# A minibinder for a NifU-like domain protein

Our target is a NifU-like domain protein from unclassified Planctomycetota.

Target sequence: MKWSWWPFGRRRVATGDPARVAQAEAVLAELRPRFRADGGDVTLLGVDGGRVRVELRGACRSCAASVLTLKGALEPRLREQLDWFERLDS

Starting binder: DDPFEELEYSDEDYELMVFMFRFMRKQLKKRRRKNRDDPRKMRRYDEFDRRFDRETPIVENIERLLKEGRRPPKKDMVRLMRFAKEFVEKVLQQ

Folding the sequences together gives this model.
Amino acid sequence: MKWSWWPFGRRRVATGDPARVAQAEAVLAELRPRFRADGGDVTLLGVDGGRVRVELRGACRSCAASVLTLKGALEPRLREQLDWFERLDS
Amino acid sequence: DDPFEELEYSDEDYELMVFMFRFMRKQLKKRRRKNRDDPRKMRRYDEFDRRFDRETPIVENIERLLKEGRRPPKKDMVRLMRFAKEFVEKVLQQ
């Protein structure tokens, strides 16, 4: 079971508009392997308007690398793919 | 066991699948534009574009049934879930 993307048939924990949550989850799924390669992971907490909120998870094997992935890869991809996206909060 | 067959799907789940199917097709179009000079990726994208075409009538029927107040067949949802998983793994994560 490599793929555990969202929310079909599972209890959804992320708050916000279901369509926007699903879109954000798809973008996170694209980059999740990169977070895991850095020793961490990322969880979507919710979408509020144009704000995407995430939580970094893991043993903080490299917290700086996880922050760089958030700002250097995830945020630009969210902005590129989601017309409603305004900011990423962690 | 197929984990997608073990799930129960609400009308909201079906509506979301219709929405996400179209969103994923837009993601494919964006990747084609960004990778037009990479023949291996373009071949993969061509394969998935044909797969999106194949699934489109099923998605359109789901949308129609939902508007009529009818429950779409679970087998169609399971099929689309499998397709979405492959798209994520082979296109988005590559």

Every structure and binding effect we discuss is a computed prediction, and none is measured.

1. We begin with Leu7Thr and Lys34Met, which together are expected to weaken the complex. The binder's loop residue Leu7 has no stable contact, but Lys34, in helix 2, forms a salt bridge with target Glu80. Methionine cannot do that, which may matter, though this mutant cannot be placed reliably. We keep the starting design.

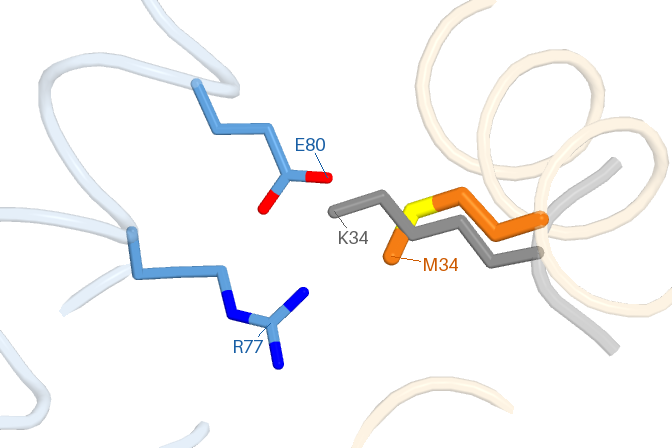
Lys34Met near target Arg77 and Glu80, with the old side chain gray, the new one orange and target residues blue. Throughout, dashed lines are the polar contacts of just the one model drawn; a bond that most other predictions lack is treated as absent in the text.

2. Leu7Met in the binder is expected to raise affinity. Neither side chain holds a steady contact from this loop, although binder Val88 now meets target Pro7. The contacts offer no direct explanation. This becomes the best design so far.

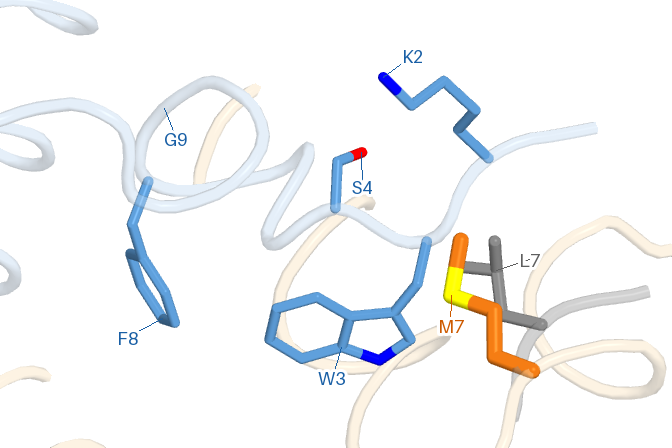
Leu7Met with target Lys2, Trp3, Ser4, Phe8 and Gly9.

3. Pro3Glu with Phe19His, compared with the best design so far, is predicted to enhance affinity greatly. In helix 1, Pro3 rests on target Trp6, whereas glutamate lies against target Trp3 and hydrogen-bonds to it. In helix 2, position 19 trades target Gln23 for Pro18 while keeping Ala19. The binder shifts, giving up some contacts as its Asp13 gains target Phe8 and the Gly9 backbone. We cannot divide the credit, and both swaps stay.

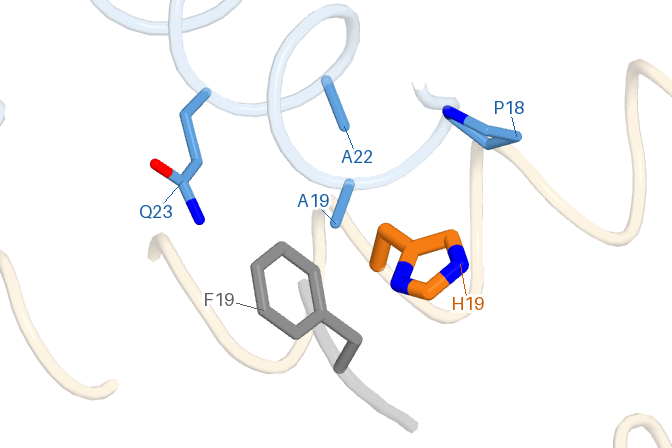
Phe19His with target Pro18, Ala19, Ala22 and Gln23.

4. When we model Lys30His, the complex is destabilized. The binder's Lys30, in helix 2, hydrogen-bonds to the backbone of target Gln81, while histidine only grazes target Glu80. Lysine's reach probably matters here, and we keep it.

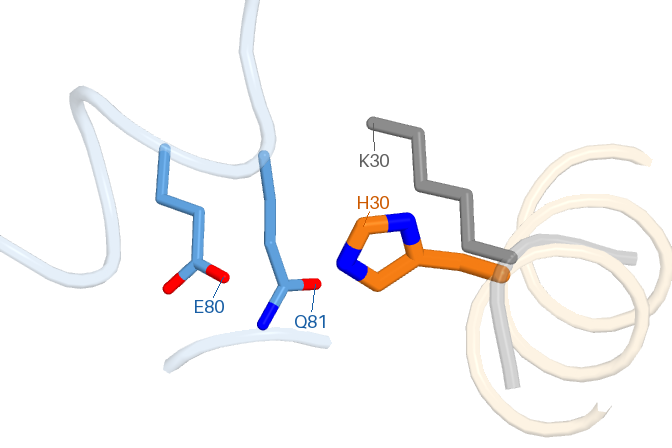
Lys30His with target Glu80 and Gln81.

5. In our computational screen, Phe23Asn with Leu92His is predicted to weaken binding sharply. The binder's Phe23, in helix 2, nestles against target Gln23, Ala26 and Leu82, and its Leu92, in helix 4, leans on target Glu30. Both swaps make greasy side chains more polar, a plausible cost, but no trustworthy arrangement emerges. We drop both.

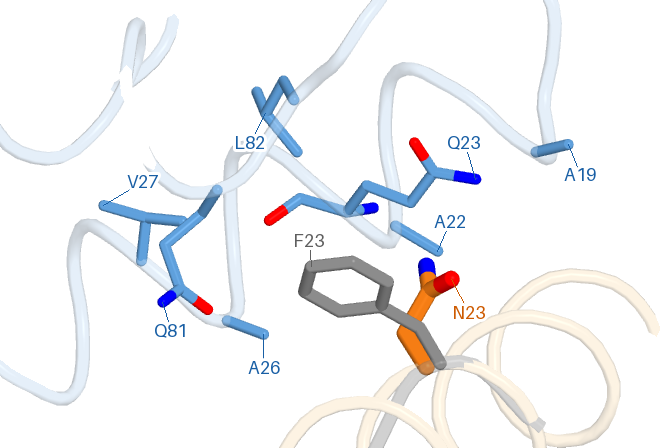
Phe23Asn overlaid on the earlier design's pose, with target residues including Gln23, Ala26 and Leu82.

6. Phe23Leu with Lys85Tyr is expected to weaken the complex greatly. The binder's Lys85, in helix 4, only brushes target Met1 and Trp6, and again the mutant's position is uncertain. Leucine is hydrophobic but smaller than phenylalanine, so position 23 may need the full ring, though neither test changes it alone. Neither swap stays.

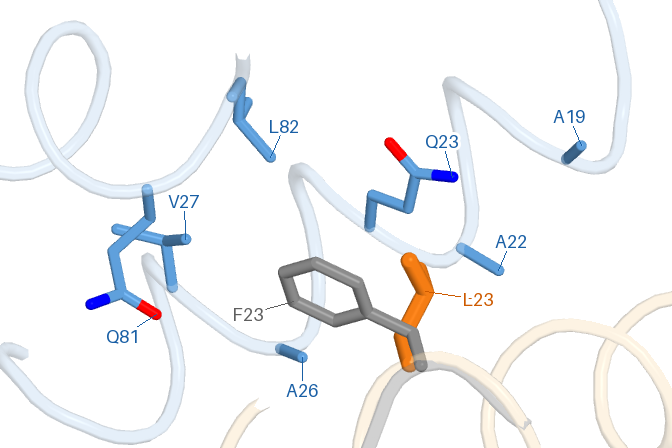
Phe23Leu overlaid on the earlier design's pose, with target residues including Gln23, Ala26 and Leu82.

7. Glu3Ile and Glu15Gln in the binder are expected to lower affinity. Position 15, in helix 2, touches target Pro18 either way. Isoleucine, however, loses both the hydrogen bond and the packing with target Trp3, making it the likelier cause. We keep both glutamates.

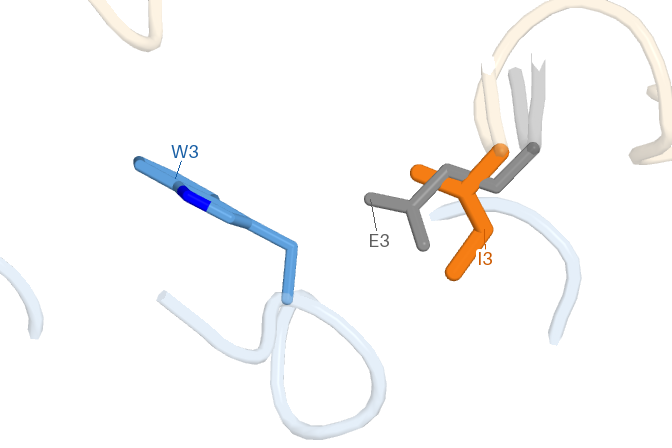
Glu3Ile with target Trp3.

8. Glu3Tyr, compared with the best design so far, is predicted to reduce affinity. Tyrosine settles against target Lys2 and gives up Trp3. This single swap suggests that glutamate's hydrogen bond and fit there are worth more than an aromatic contact next door. Glu3 stays.

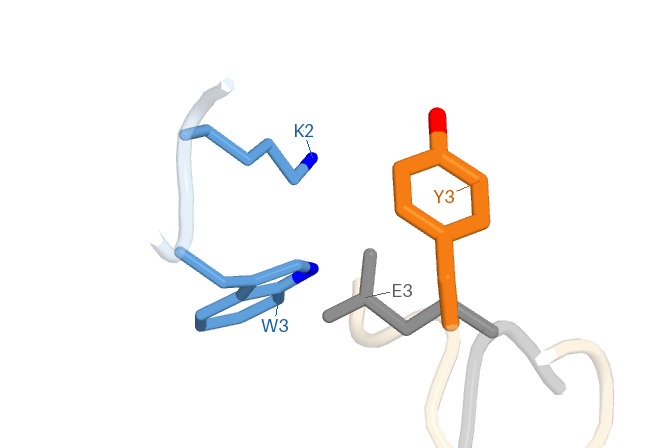
Glu3Tyr with target Lys2 and Trp3.

9. When we model Glu3Leu with Asp13Glu, the complex is destabilized. In helix 2, the longer Glu13 retains target Phe8 and the Gly9 backbone bond and adds Val13. Leu3, though, finds no lasting partner. Losing target Trp3 from this position again seems the likely cost, and we discard the mutant.

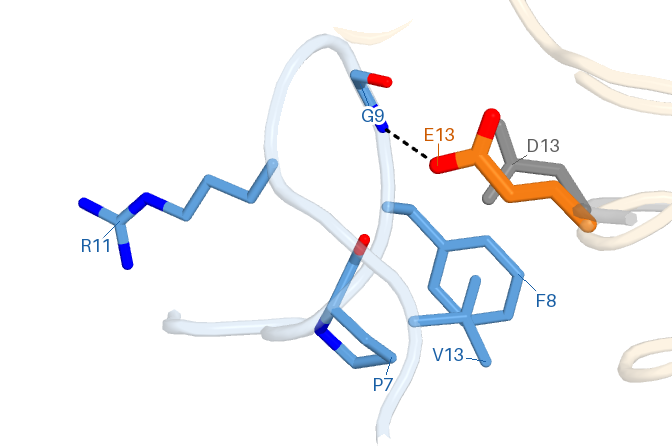
Asp13Glu with target residues including Phe8, Gly9 and Val13.

10. Our screen predicts that Leu16Phe with Ala84Met weakens binding sharply. The binder's Leu16, in helix 2, fits among target Pro7, Phe8, Val21 and Ala22, and phenylalanine trades Pro7 for Glu25. In helix 4, Met84 adds target Trp5 to alanine's contact with Trp6. Meanwhile, binder Phe4 and Asp13 lose their holds on the target's N-terminal loop. The added bulk may push that loop aside. We keep neither swap.

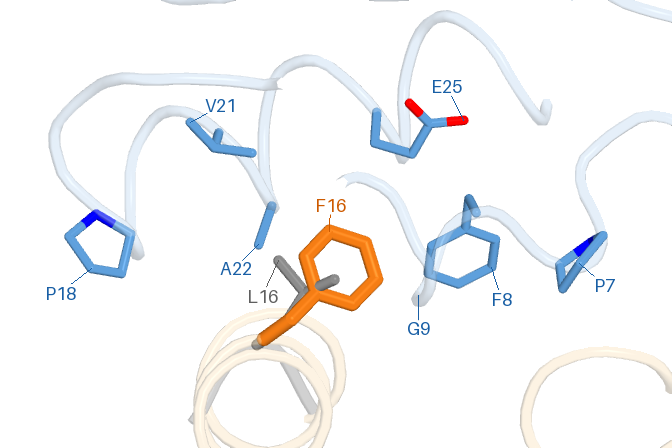
Leu16Phe with target residues including Pro7, Phe8, Val21, Ala22 and Glu25.

11. Met81Tyr is expected to weaken the complex. From helix 4, methionine lies against target Phe8, while tyrosine meets Trp6 instead. Binder Lys30 also loses its backbone hydrogen bond, and new contacts with target Gly9 apparently fail to compensate. A flexible chain may suit Phe8 better, so Met81 stays.

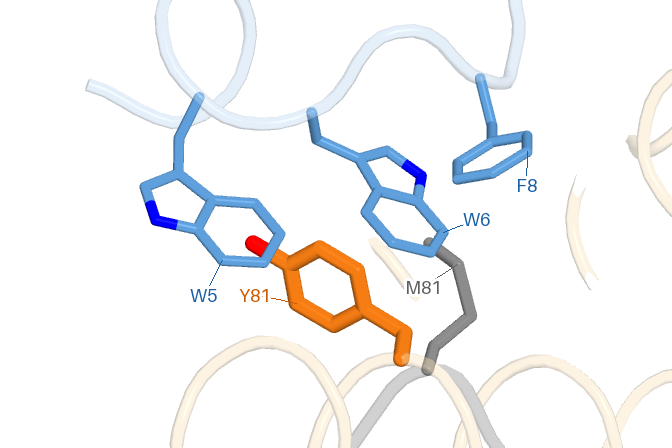
Met81Tyr with target Trp5, Trp6 and Phe8.

12. Glu12Leu and Gln27Met in the binder are expected to raise affinity. Both original side chains, in helix 2, only skim the target. Now Leu12 covers target Val13 and Pro18, and Met27 rests on target Ala26. Binder Lys30 also moves its hydrogen bond from the target's Gln81 backbone to that of Glu80. Matching nonpolar side chains to nonpolar patches probably helps, though we cannot separate the swaps. This is now the best design so far.

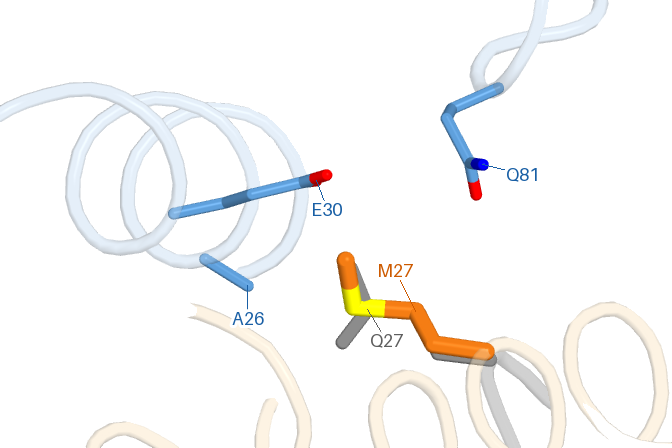
Gln27Met with target Ala26, Glu30 and Gln81.

13. Leu12Val with Leu92Phe, compared with the best design so far, is predicted to reduce affinity. The shorter valine loses target Pro18 and scarcely reaches Val13. Phe92 still meets target Glu30, but the binder's neighboring Gln93 no longer does, and its Lys30 loses the backbone bond. Either swap could be responsible, so both leucines remain.

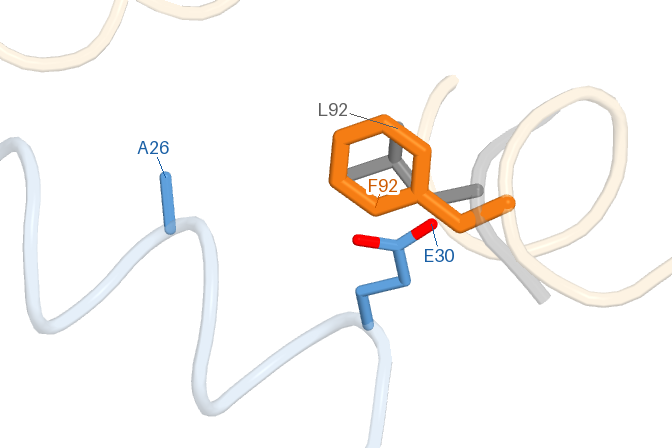
Leu92Phe with target Ala26 and Glu30.

14. When we model Leu16Asp with Lys30Leu, the complex is strongly destabilized, and we have no dependable picture of it. Aspartate would put a charge among target Phe8, Pro18, Val21 and Ala22. Leucine cannot supply lysine's salt bridge and backbone bond to target Glu80. Both are plausible costs, and we drop the pair.

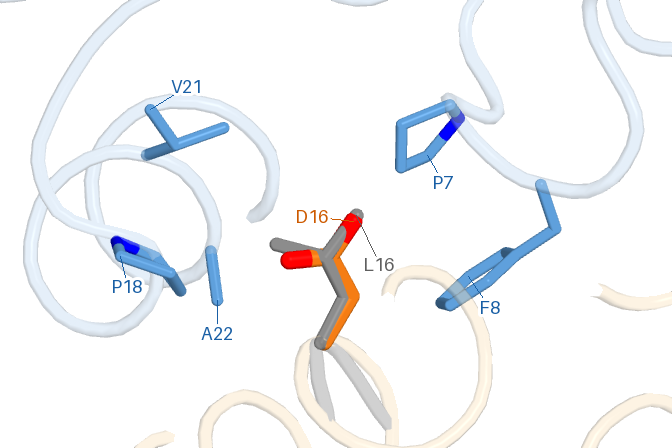
Leu16Asp overlaid on the earlier design's pose, with target Pro7, Phe8, Pro18, Val21 and Ala22.

15. In our screen, Pro57Glu with Val88Glu is predicted to weaken binding greatly. Position 57, in helix 3, stays clear of the target. Val88, in helix 4, sits among target Trp5, Trp6 and Ala29, and glutamate gains a hydrogen bond to Trp5 but loses Trp6. Burying a charge may outweigh that bond, although an effect of Pro57Glu on the fold remains possible. Neither stays.

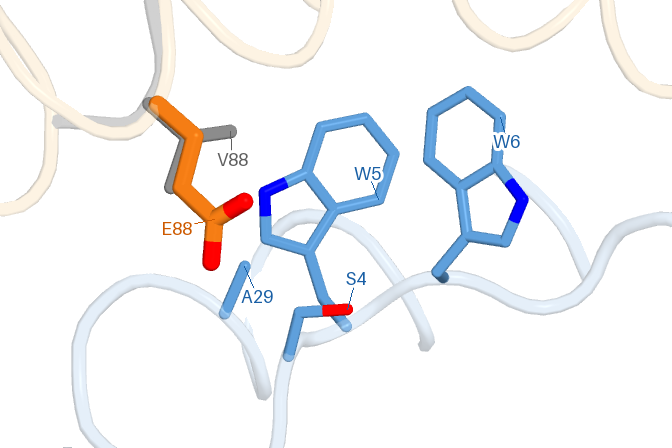
Val88Glu with target Ser4, Trp5, Trp6 and Ala29.

16. Leu16Asn with Lys30Met is expected to weaken the complex greatly. Asparagine hydrogen-bonds to the backbone of target Gly9 but abandons leucine's hydrophobic cluster. Methionine touches target Gln81 and forfeits the polar links to Glu80. The new contacts seem poor replacements, and we discard this mutant.

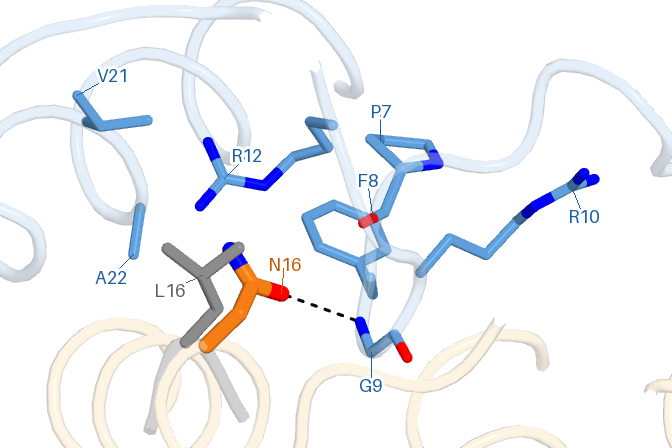
Leu16Asn with target residues including Phe8, Gly9, Val21 and Ala22.

The best design overall is mutant 12, carrying Pro3Glu, Leu7Met, Glu12Leu, Phe19His and Gln27Met. It is predicted to bind far better than the starting design, and its interface is modeled with confidence.

Final binder: DDEFEEMEYSDLDYELMVHMFRFMRKMLKKRRRKNRDDPRKMRRYDEFDRRFDRETPIVENIERLLKEGRRPPKKDMVRLMRFAKEFVEKVLQQ

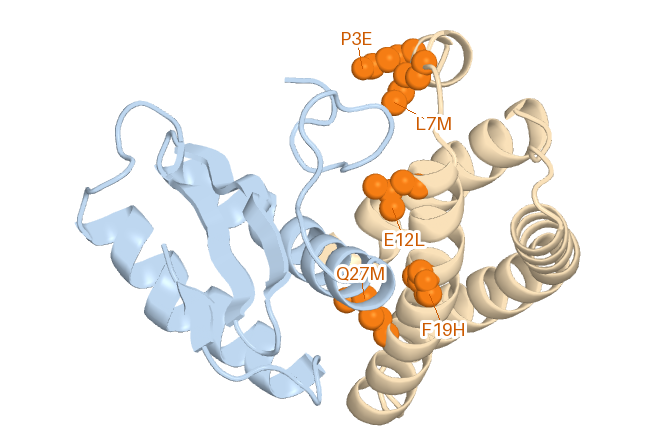
The final complex, with the target pale blue, the binder pale orange and the changed side chains as orange spheres.

So what does this target want? The predictions favor a largely hydrophobic face on binder helices 2 and 4. Leu16, Met17, Met20 and Met81 gather around target Phe8, while Ala84 and Val88 meet target Trp6. Leu12 and His19 cover target Pro18, and Phe23 and Met27 cover target Ala26. Methionine is also preferred to leucine at binder position 7, for unclear reasons.

Around that face, the predictions favor specific polar partners: binder Glu3 for target Trp3, binder Asp13 for the target's Gly9 backbone, and binder Lys30 and Lys34 for target Glu80. The support is clearest for Glu3, Lys30 and Met81, each of which is tested alone and is best left in place. Paired swaps suggest, less firmly, avoiding polar or charged residues at binder positions 16 and 88, smaller side chains at 12 and 23, and extra bulk at 16 and 84.